# Mutating a minibinder against a JmjC domain-containing protein

The starting design was a 71-residue minibinder that lay against strands and loops of its target, a JmjC domain-containing protein.

Target sequence, possibly a single domain of the protein: MKQIEMQTDGFYRIIPMKEFRRTPGVEFHIMTKDTIPRIDGVDRVIHETDALSPGSIGDIARPWYMHRHQDDNLLVLSGKRTVDIYHRPTKQMLSFEATRDEIKMNGETVYSEPAILVWPRGVFHRIKSGKEGSASLNLATRYEGFDIKTNFSIYDLNIETGEYREIRRGDLDQR

Starting binder: MEFASKDEGLDRAESVLQKVEARQGLTLTIAPGIANKLYFGFLKAVAKANAKALTPEEKRELEEIFDWLRR

Predicted starting complex, target first:
Amino acid sequence: MKQIEMQTDGFYRIIPMKEFRRTPGVEFHIMTKDTIPRIDGVDRVIHETDALSPGSIGDIARPWYMHRHQDDNLLVLSGKRTVDIYHRPTKQMLSFEATRDEIKMNGETVYSEPAILVWPRGVFHRIKSGKEGSASLNLATRYEGFDIKTNFSIYDLNIETGEYREIRRGDLDQR
Amino acid sequence: MEFASKDEGLDRAESVLQKVEARQGLTLTIAPGIANKLYFGFLKAVAKANAKALTPEEKRELEEIFDWLRR
Repeated sequence: MKQIEMQTDGFYRIIPMKEFRRTPGVEFHIMTKDTIPRIDGVDRVIHETDALSPGSIGDIARPWYMHRHQDDNLLVLSGKRTVDIYHRPTKQMLSFEATRDEIKMNGETVYSEPAILVWPRGVFHRIKSGKEGSASLNLATRYEGFDIKTNFSIYDLNIETGEYREIRRGDLDQR
Repeated sequence: MEFASKDEGLDRAESVLQKVEARQGLTLTIAPGIANKLYFGFLKAVAKANAKALTPEEKRELEEIFDWLRR
């Protein structure tokens, strides 16, 4: 059974990494066996200065991703990522800032060591990187029905009503 | 409003927010052993996330608890 320090089930989890070694000039943390029950994909994601993910589409400046069949487990290794997430059933939005050693949630420091920020399938998300860019790994958990062609589809979302529509199919930006 | 300790105040705020999330079909979980400063920050962030779902009584109670915790 995994230890999860802070979560709202169905919306987000903040999962600390375990400090494994600290010697002069060297620090590394590990993910224990139960941290993420299954990893089905590992994505290396590099953002340049001020990058938006997804980027704007037409006159929609800040559209959203939503994975129907994938959980995202985000580990930031350098720089800063601002991650907005939205839980459609309750129409709640949260904004996280994640760096290699801090998580802020709606402006409050909620963890000050390396941690994994998690949002499950069905949660809308969008990301902005700071002026130094950022680097991360995404540790994906995939479920039956996963389709790489649509997993990265981009949506216009009305955060007040929860109404949304696909505005770009994911495979249009894939190779 | 008075508590015997910071821990008691934090536990009360968590209890209020757990109830608010539960009636929306959500489940708030905080593992034991988190430093009080981070625990307080997290509870404030959860309260902000649930602002539209708080009753007036819950809003007042959380404000009083958070004011006390700041002392």

Binder residues Thr27, Thr29 and Ala31, in and around a short strand, formed backbone hydrogen bonds with target Asp9, Gln7 and Glu5. The binder's second helix covered target Met6, Tyr12, Met105 and Val110 and formed salt bridges to Glu108, while its first helix reached target Thr8 and Gln92.

Each step made one binder mutation in the incumbent, the best design so far. All structures, and every gain, loss or neutral effect, were computational estimates rather than measurements.

## Step 1: p.Leu38Asn

Leu38, in the second helix, rested against target Thr109, Val110 and Tyr111. Asparagine was favored by the calculation and was carried forward. It kept the Val110 and Tyr111 contacts and hydrogen-bonded to target Ser112, while binder Lys48 gained packing against target Glu108. A neutral amide probably suited a site offering both packing and a polar partner.

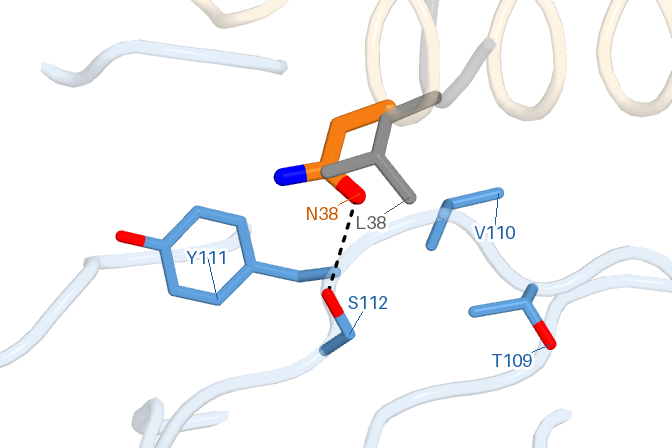
The p.Leu38Asn site, with the old side chain in gray, the new one in orange, and target Thr109, Val110, Tyr111 and Ser112 in blue. In every panel, a dashed line is a polar contact in that particular model; the description keeps to bonds found in a majority of the models.

## Step 2: p.Gln24Ser

From the first helix, Gln24 hydrogen-bonded to target Gln92. The serine variant came out far behind the incumbent in the prediction. Ser24 only grazed target Thr90 and, although polar, was apparently too short to reach Gln92.

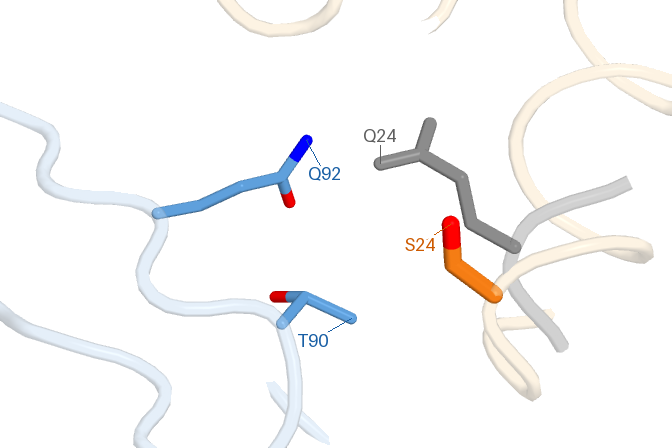
The p.Gln24Ser mutation beside target Thr90 and Gln92.

## Step 3: p.Phe42Val

Phe42, in the second helix, covered target Met6, Tyr12, Met105 and Val110. The calculation disfavored valine. The smaller residue reached only Met6 and Val110, and binder Asn38 lost its packing against target Val110 and Tyr111. This hydrophobic patch seemed to need the breadth of the ring.

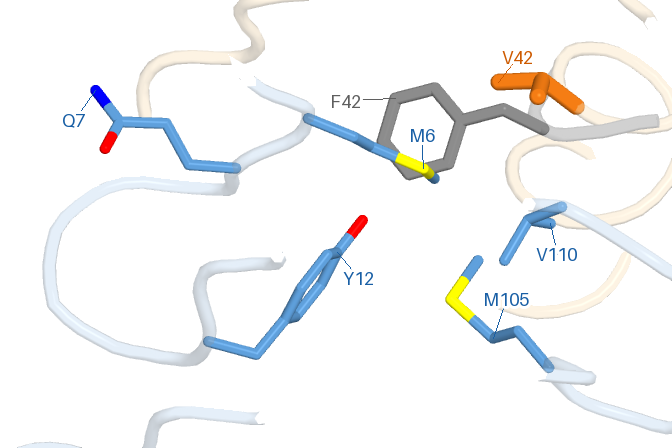
Target Met6, Tyr12, Met105 and Val110 around p.Phe42Val.

## Step 4: p.Asn38Asp

Asn38 touched target Val110 and Tyr111 and hydrogen-bonded to Ser112. Aspartate was strongly disfavored by the calculation. No reliable placement of the binder emerged, so its contacts could not be read. Since the two residues have nearly the same shape, the negative charge or the loss of a hydrogen-bond donor was the likely cause.

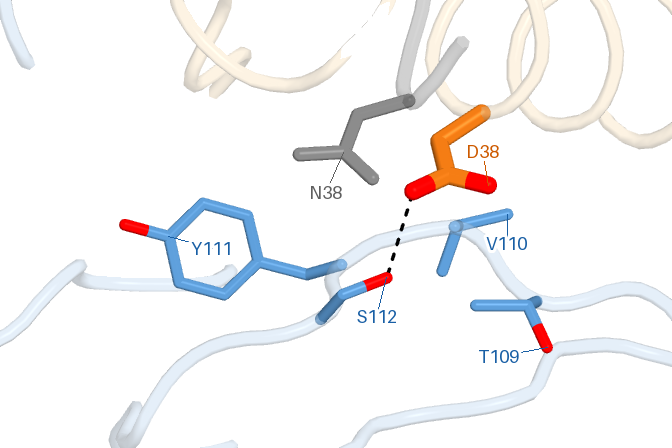
The p.Asn38Asp mutation with target Thr109 through Ser112.

## Step 5: p.Leu26Phe

Leu26, in the loop after the first helix, lay against target Thr8 and Thr90. In the prediction, phenylalanine fell far behind. The ring kept those partners and added target Phe11, His87 and Gln92, but binder Asn50 lost its hydrogen bond to Gln92. The extra bulk may have disrupted a polar contact worth more than the added packing.

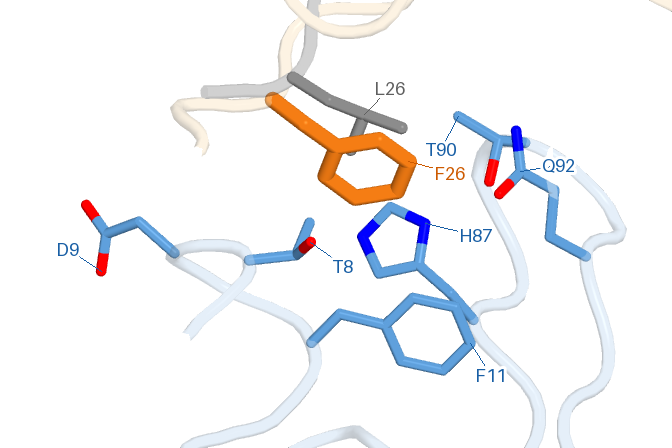
A view of p.Leu26Phe with target Thr8, Phe11, His87, Thr90 and Gln92.

## Step 6: p.Ala31Tyr

Just past the binder's strand, Ala31 shared a backbone hydrogen bond with target Glu5. Tyrosine came out behind in the prediction. It leaned on Glu5 without that bond, and binder Lys48 lost its packing against target Glu108. Accommodating the large ring possibly pulled the paired backbones apart.

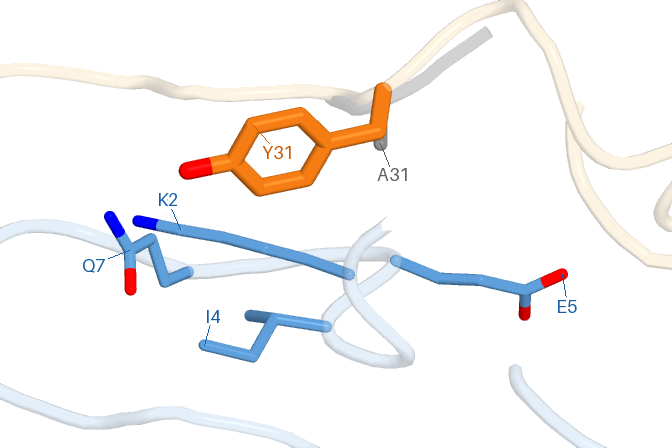
The p.Ala31Tyr mutation near target Ile4, Glu5 and Gln7.

## Step 7: p.Glu21Gln

Glu21, in the first helix, both hydrogen-bonded to target Thr8 and packed against it. Its neutral counterpart, glutamine, was disfavored by the calculation. The hydrogen bond survived but the packing did not, suggesting that close fit against Thr8 mattered.

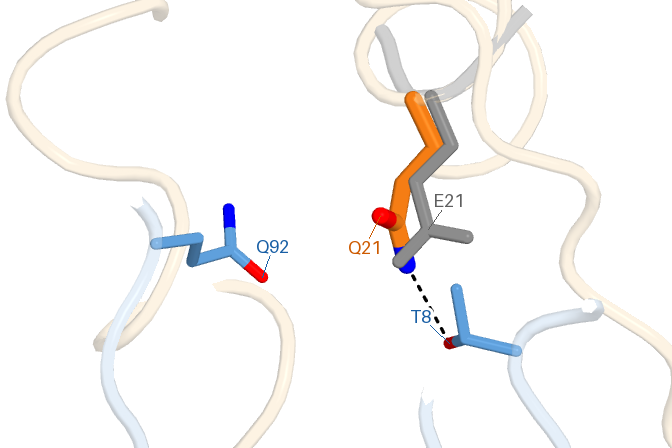
Target Thr8 and Gln92 alongside p.Glu21Gln.

## Step 8: p.Ala35Pro

Ala35, in the loop leading into the second helix, had no persistent contact with the target. Proline came out ahead in the prediction and joined Asn38 in the incumbent. It made no lasting contact either, so contacts did not explain the gain. Proline restricts backbone rotation and may have steadied the loop in a useful shape.

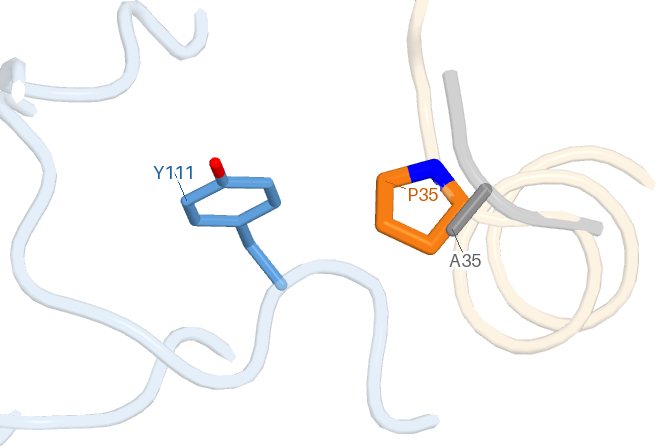
The p.Ala35Pro mutation, shown with target Tyr111.

## Step 9: p.Asn38Glu

Glutamate replaced the asparagine that met target Val110, Tyr111 and Ser112. The calculation disfavored it heavily, and the binder could not be placed with confidence. Together with aspartate, this pointed to negative charge more than length, perhaps through repulsion from nearby target Glu113 or the cost of partly burying a carboxylate.

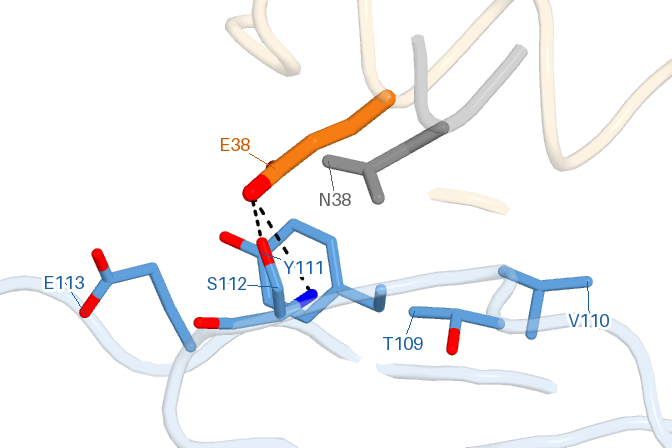
The p.Asn38Glu mutation with target Thr109 through Glu113.

## Step 10: p.Val46Ala

Val46, in the second helix, only brushed target Tyr12 and Met105. The prediction put alanine behind the incumbent. Only a faint contact with Met105 remained. Valine may have filled out the edge of the hydrophobic patch or supported the binder's own fold, though such light contacts left the cause uncertain.

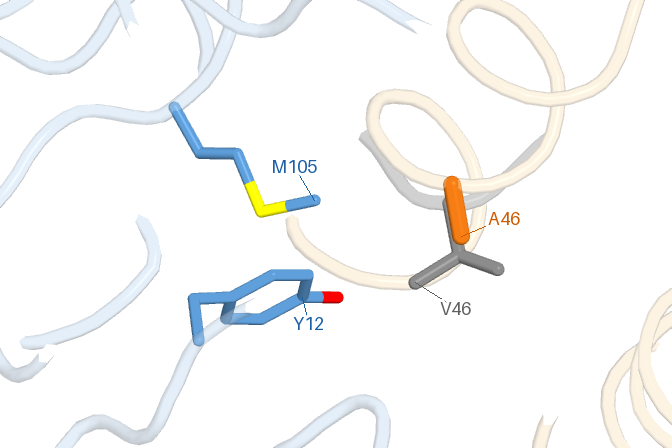
Target Tyr12 and Met105 next to p.Val46Ala.

## Step 11: p.Thr29Gln

Thr29, in the binder's strand, rested on target Gln7 and paired with its backbone. Glutamine was disfavored by the calculation. It kept both interactions and added a hydrogen bond to Gln7. Elsewhere, binder Asn36 and Asn38 gained bonds to the target backbone at Val110 and Ser112, while binder Lys48 lost its bond to that of Asn106. These contacts did not readily explain the result; threonine's branched side chain may simply have suited a strand better.

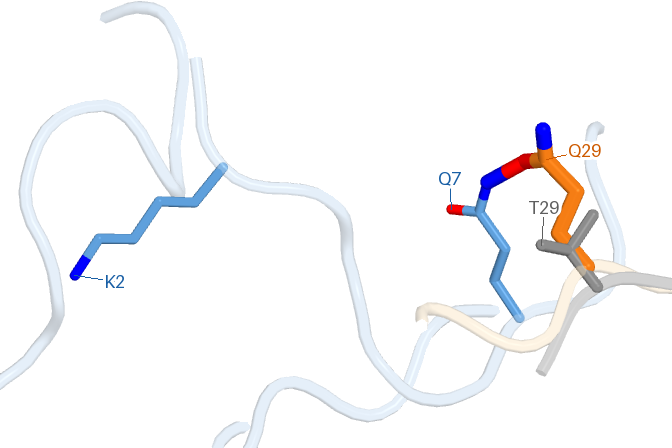
A view of p.Thr29Gln with target Lys2 and Gln7.

## Step 12: p.Ala45Val

Ala45 sat where the second helix met target Met105 and Glu108. Valine came out far behind in the prediction. It additionally touched target Asn106, but binder Asn38 and Lys44 lost packing against target Tyr111 and Glu108, respectively, and binder Lys48 lost its bond to the Asn106 backbone. The larger side chain probably wedged the helix away from the surface.

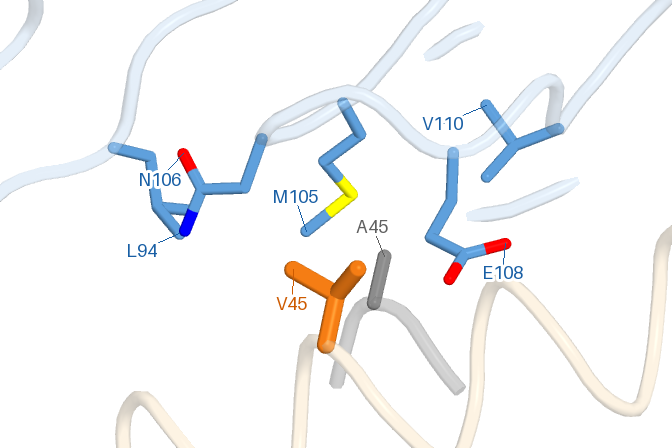
The p.Ala45Val mutation among target Leu94, Met105, Asn106 and Glu108.

## Step 13: p.Gly41His

Gly41, a helical turn before Ala45, skimmed target Glu108, Thr109 and Val110. The calculation disfavored histidine. It hydrogen-bonded to Glu108, but binder Lys48 no longer packed against that residue. There may have been too little room for a ring without disturbing neighboring contacts.

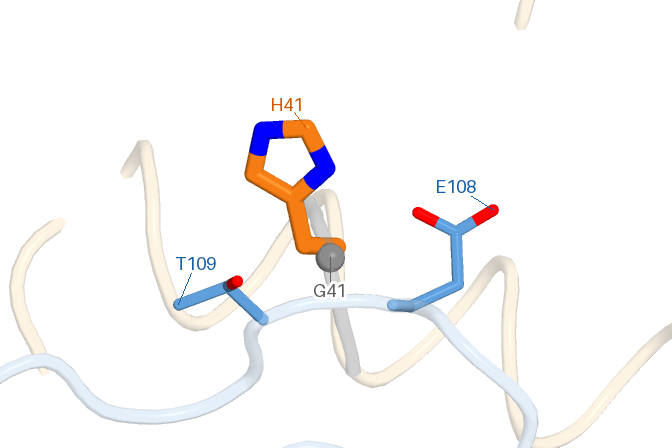
Target Glu108 and Thr109 beside p.Gly41His.

## Step 14: p.Glu21Met

Methionine replaced the glutamate that packed against and hydrogen-bonded to target Thr8. The variant came out about level in the prediction, and the incumbent kept Glu21. Met21 retained the packing without the hydrogen bond. Since glutamine had done the reverse and fallen behind, packing appeared to be the more valuable interaction here.

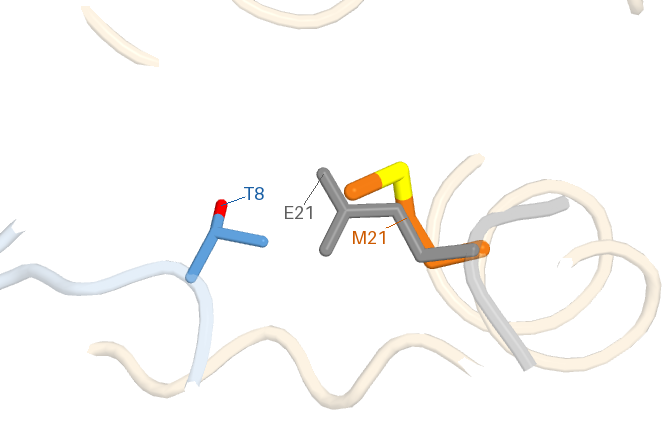
The p.Glu21Met mutation with target Thr8.

## Step 15: p.Tyr39Arg

Tyr39, in the second helix, had no sustained contact with the target. Arginine was favored by the calculation and entered the incumbent. It also lacked a stable target partner, leaving the gain unexplained by contacts. Better solvation, a stronger helical preference or long-range attraction to acidic target residues could have contributed.

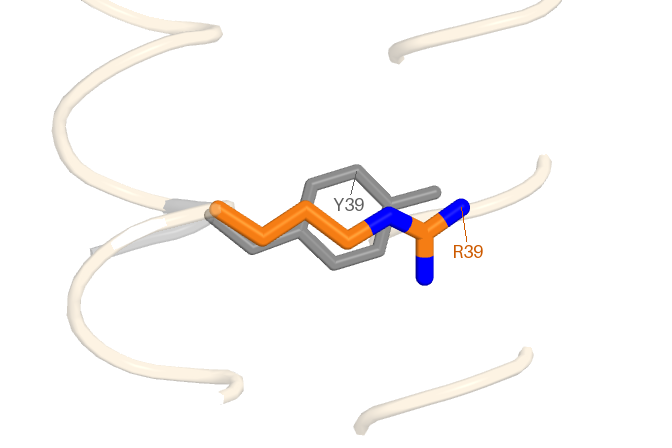
The p.Tyr39Arg mutation, with no target residue near enough to be drawn.

## The resulting design

The best design combined p.Leu38Asn, p.Ala35Pro and p.Tyr39Arg. It came out far ahead of the start in the prediction, with a confidently modelled interface.

Final binder: MEFASKDEGLDRAESVLQKVEARQGLTLTIAPGIPNKNRFGFLKAVAKANAKALTPEEKRELEEIFDWLRR

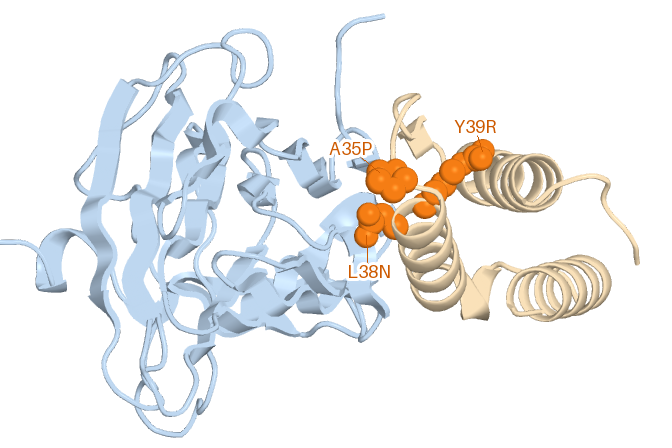
The final complex, with the target in pale blue, the binder in pale orange and the mutated side chains as orange spheres.

## What this target wants from a binder

The predictions favored a binder whose Thr27, Thr29 and Ala31 paired with the target backbone from Glu5 to Asp9, and whose second helix laid a broad hydrophobic side chain, Phe42, over target Met6, Tyr12, Met105 and Val110. Around that ring they preferred small residues at binder positions 41 and 45 and valine over alanine at 46, with Lys44 and Lys48 forming salt bridges to target Glu108.

They also favored a neutral amide at binder position 38 facing target Ser112, glutamine's reach at 24 toward target Gln92, and a side chain at 21 that packed against target Thr8. Proline at 35 and arginine at 39 helped without lasting target contact.

The changes most strongly disfavored were negative charge at binder position 38, shortening at 24, and added bulk at 26 or 45. Large rings at 31 and 41 and glutamine at 29 also fell behind despite making new contacts, so the predictions favored preserving the existing fit over extending it.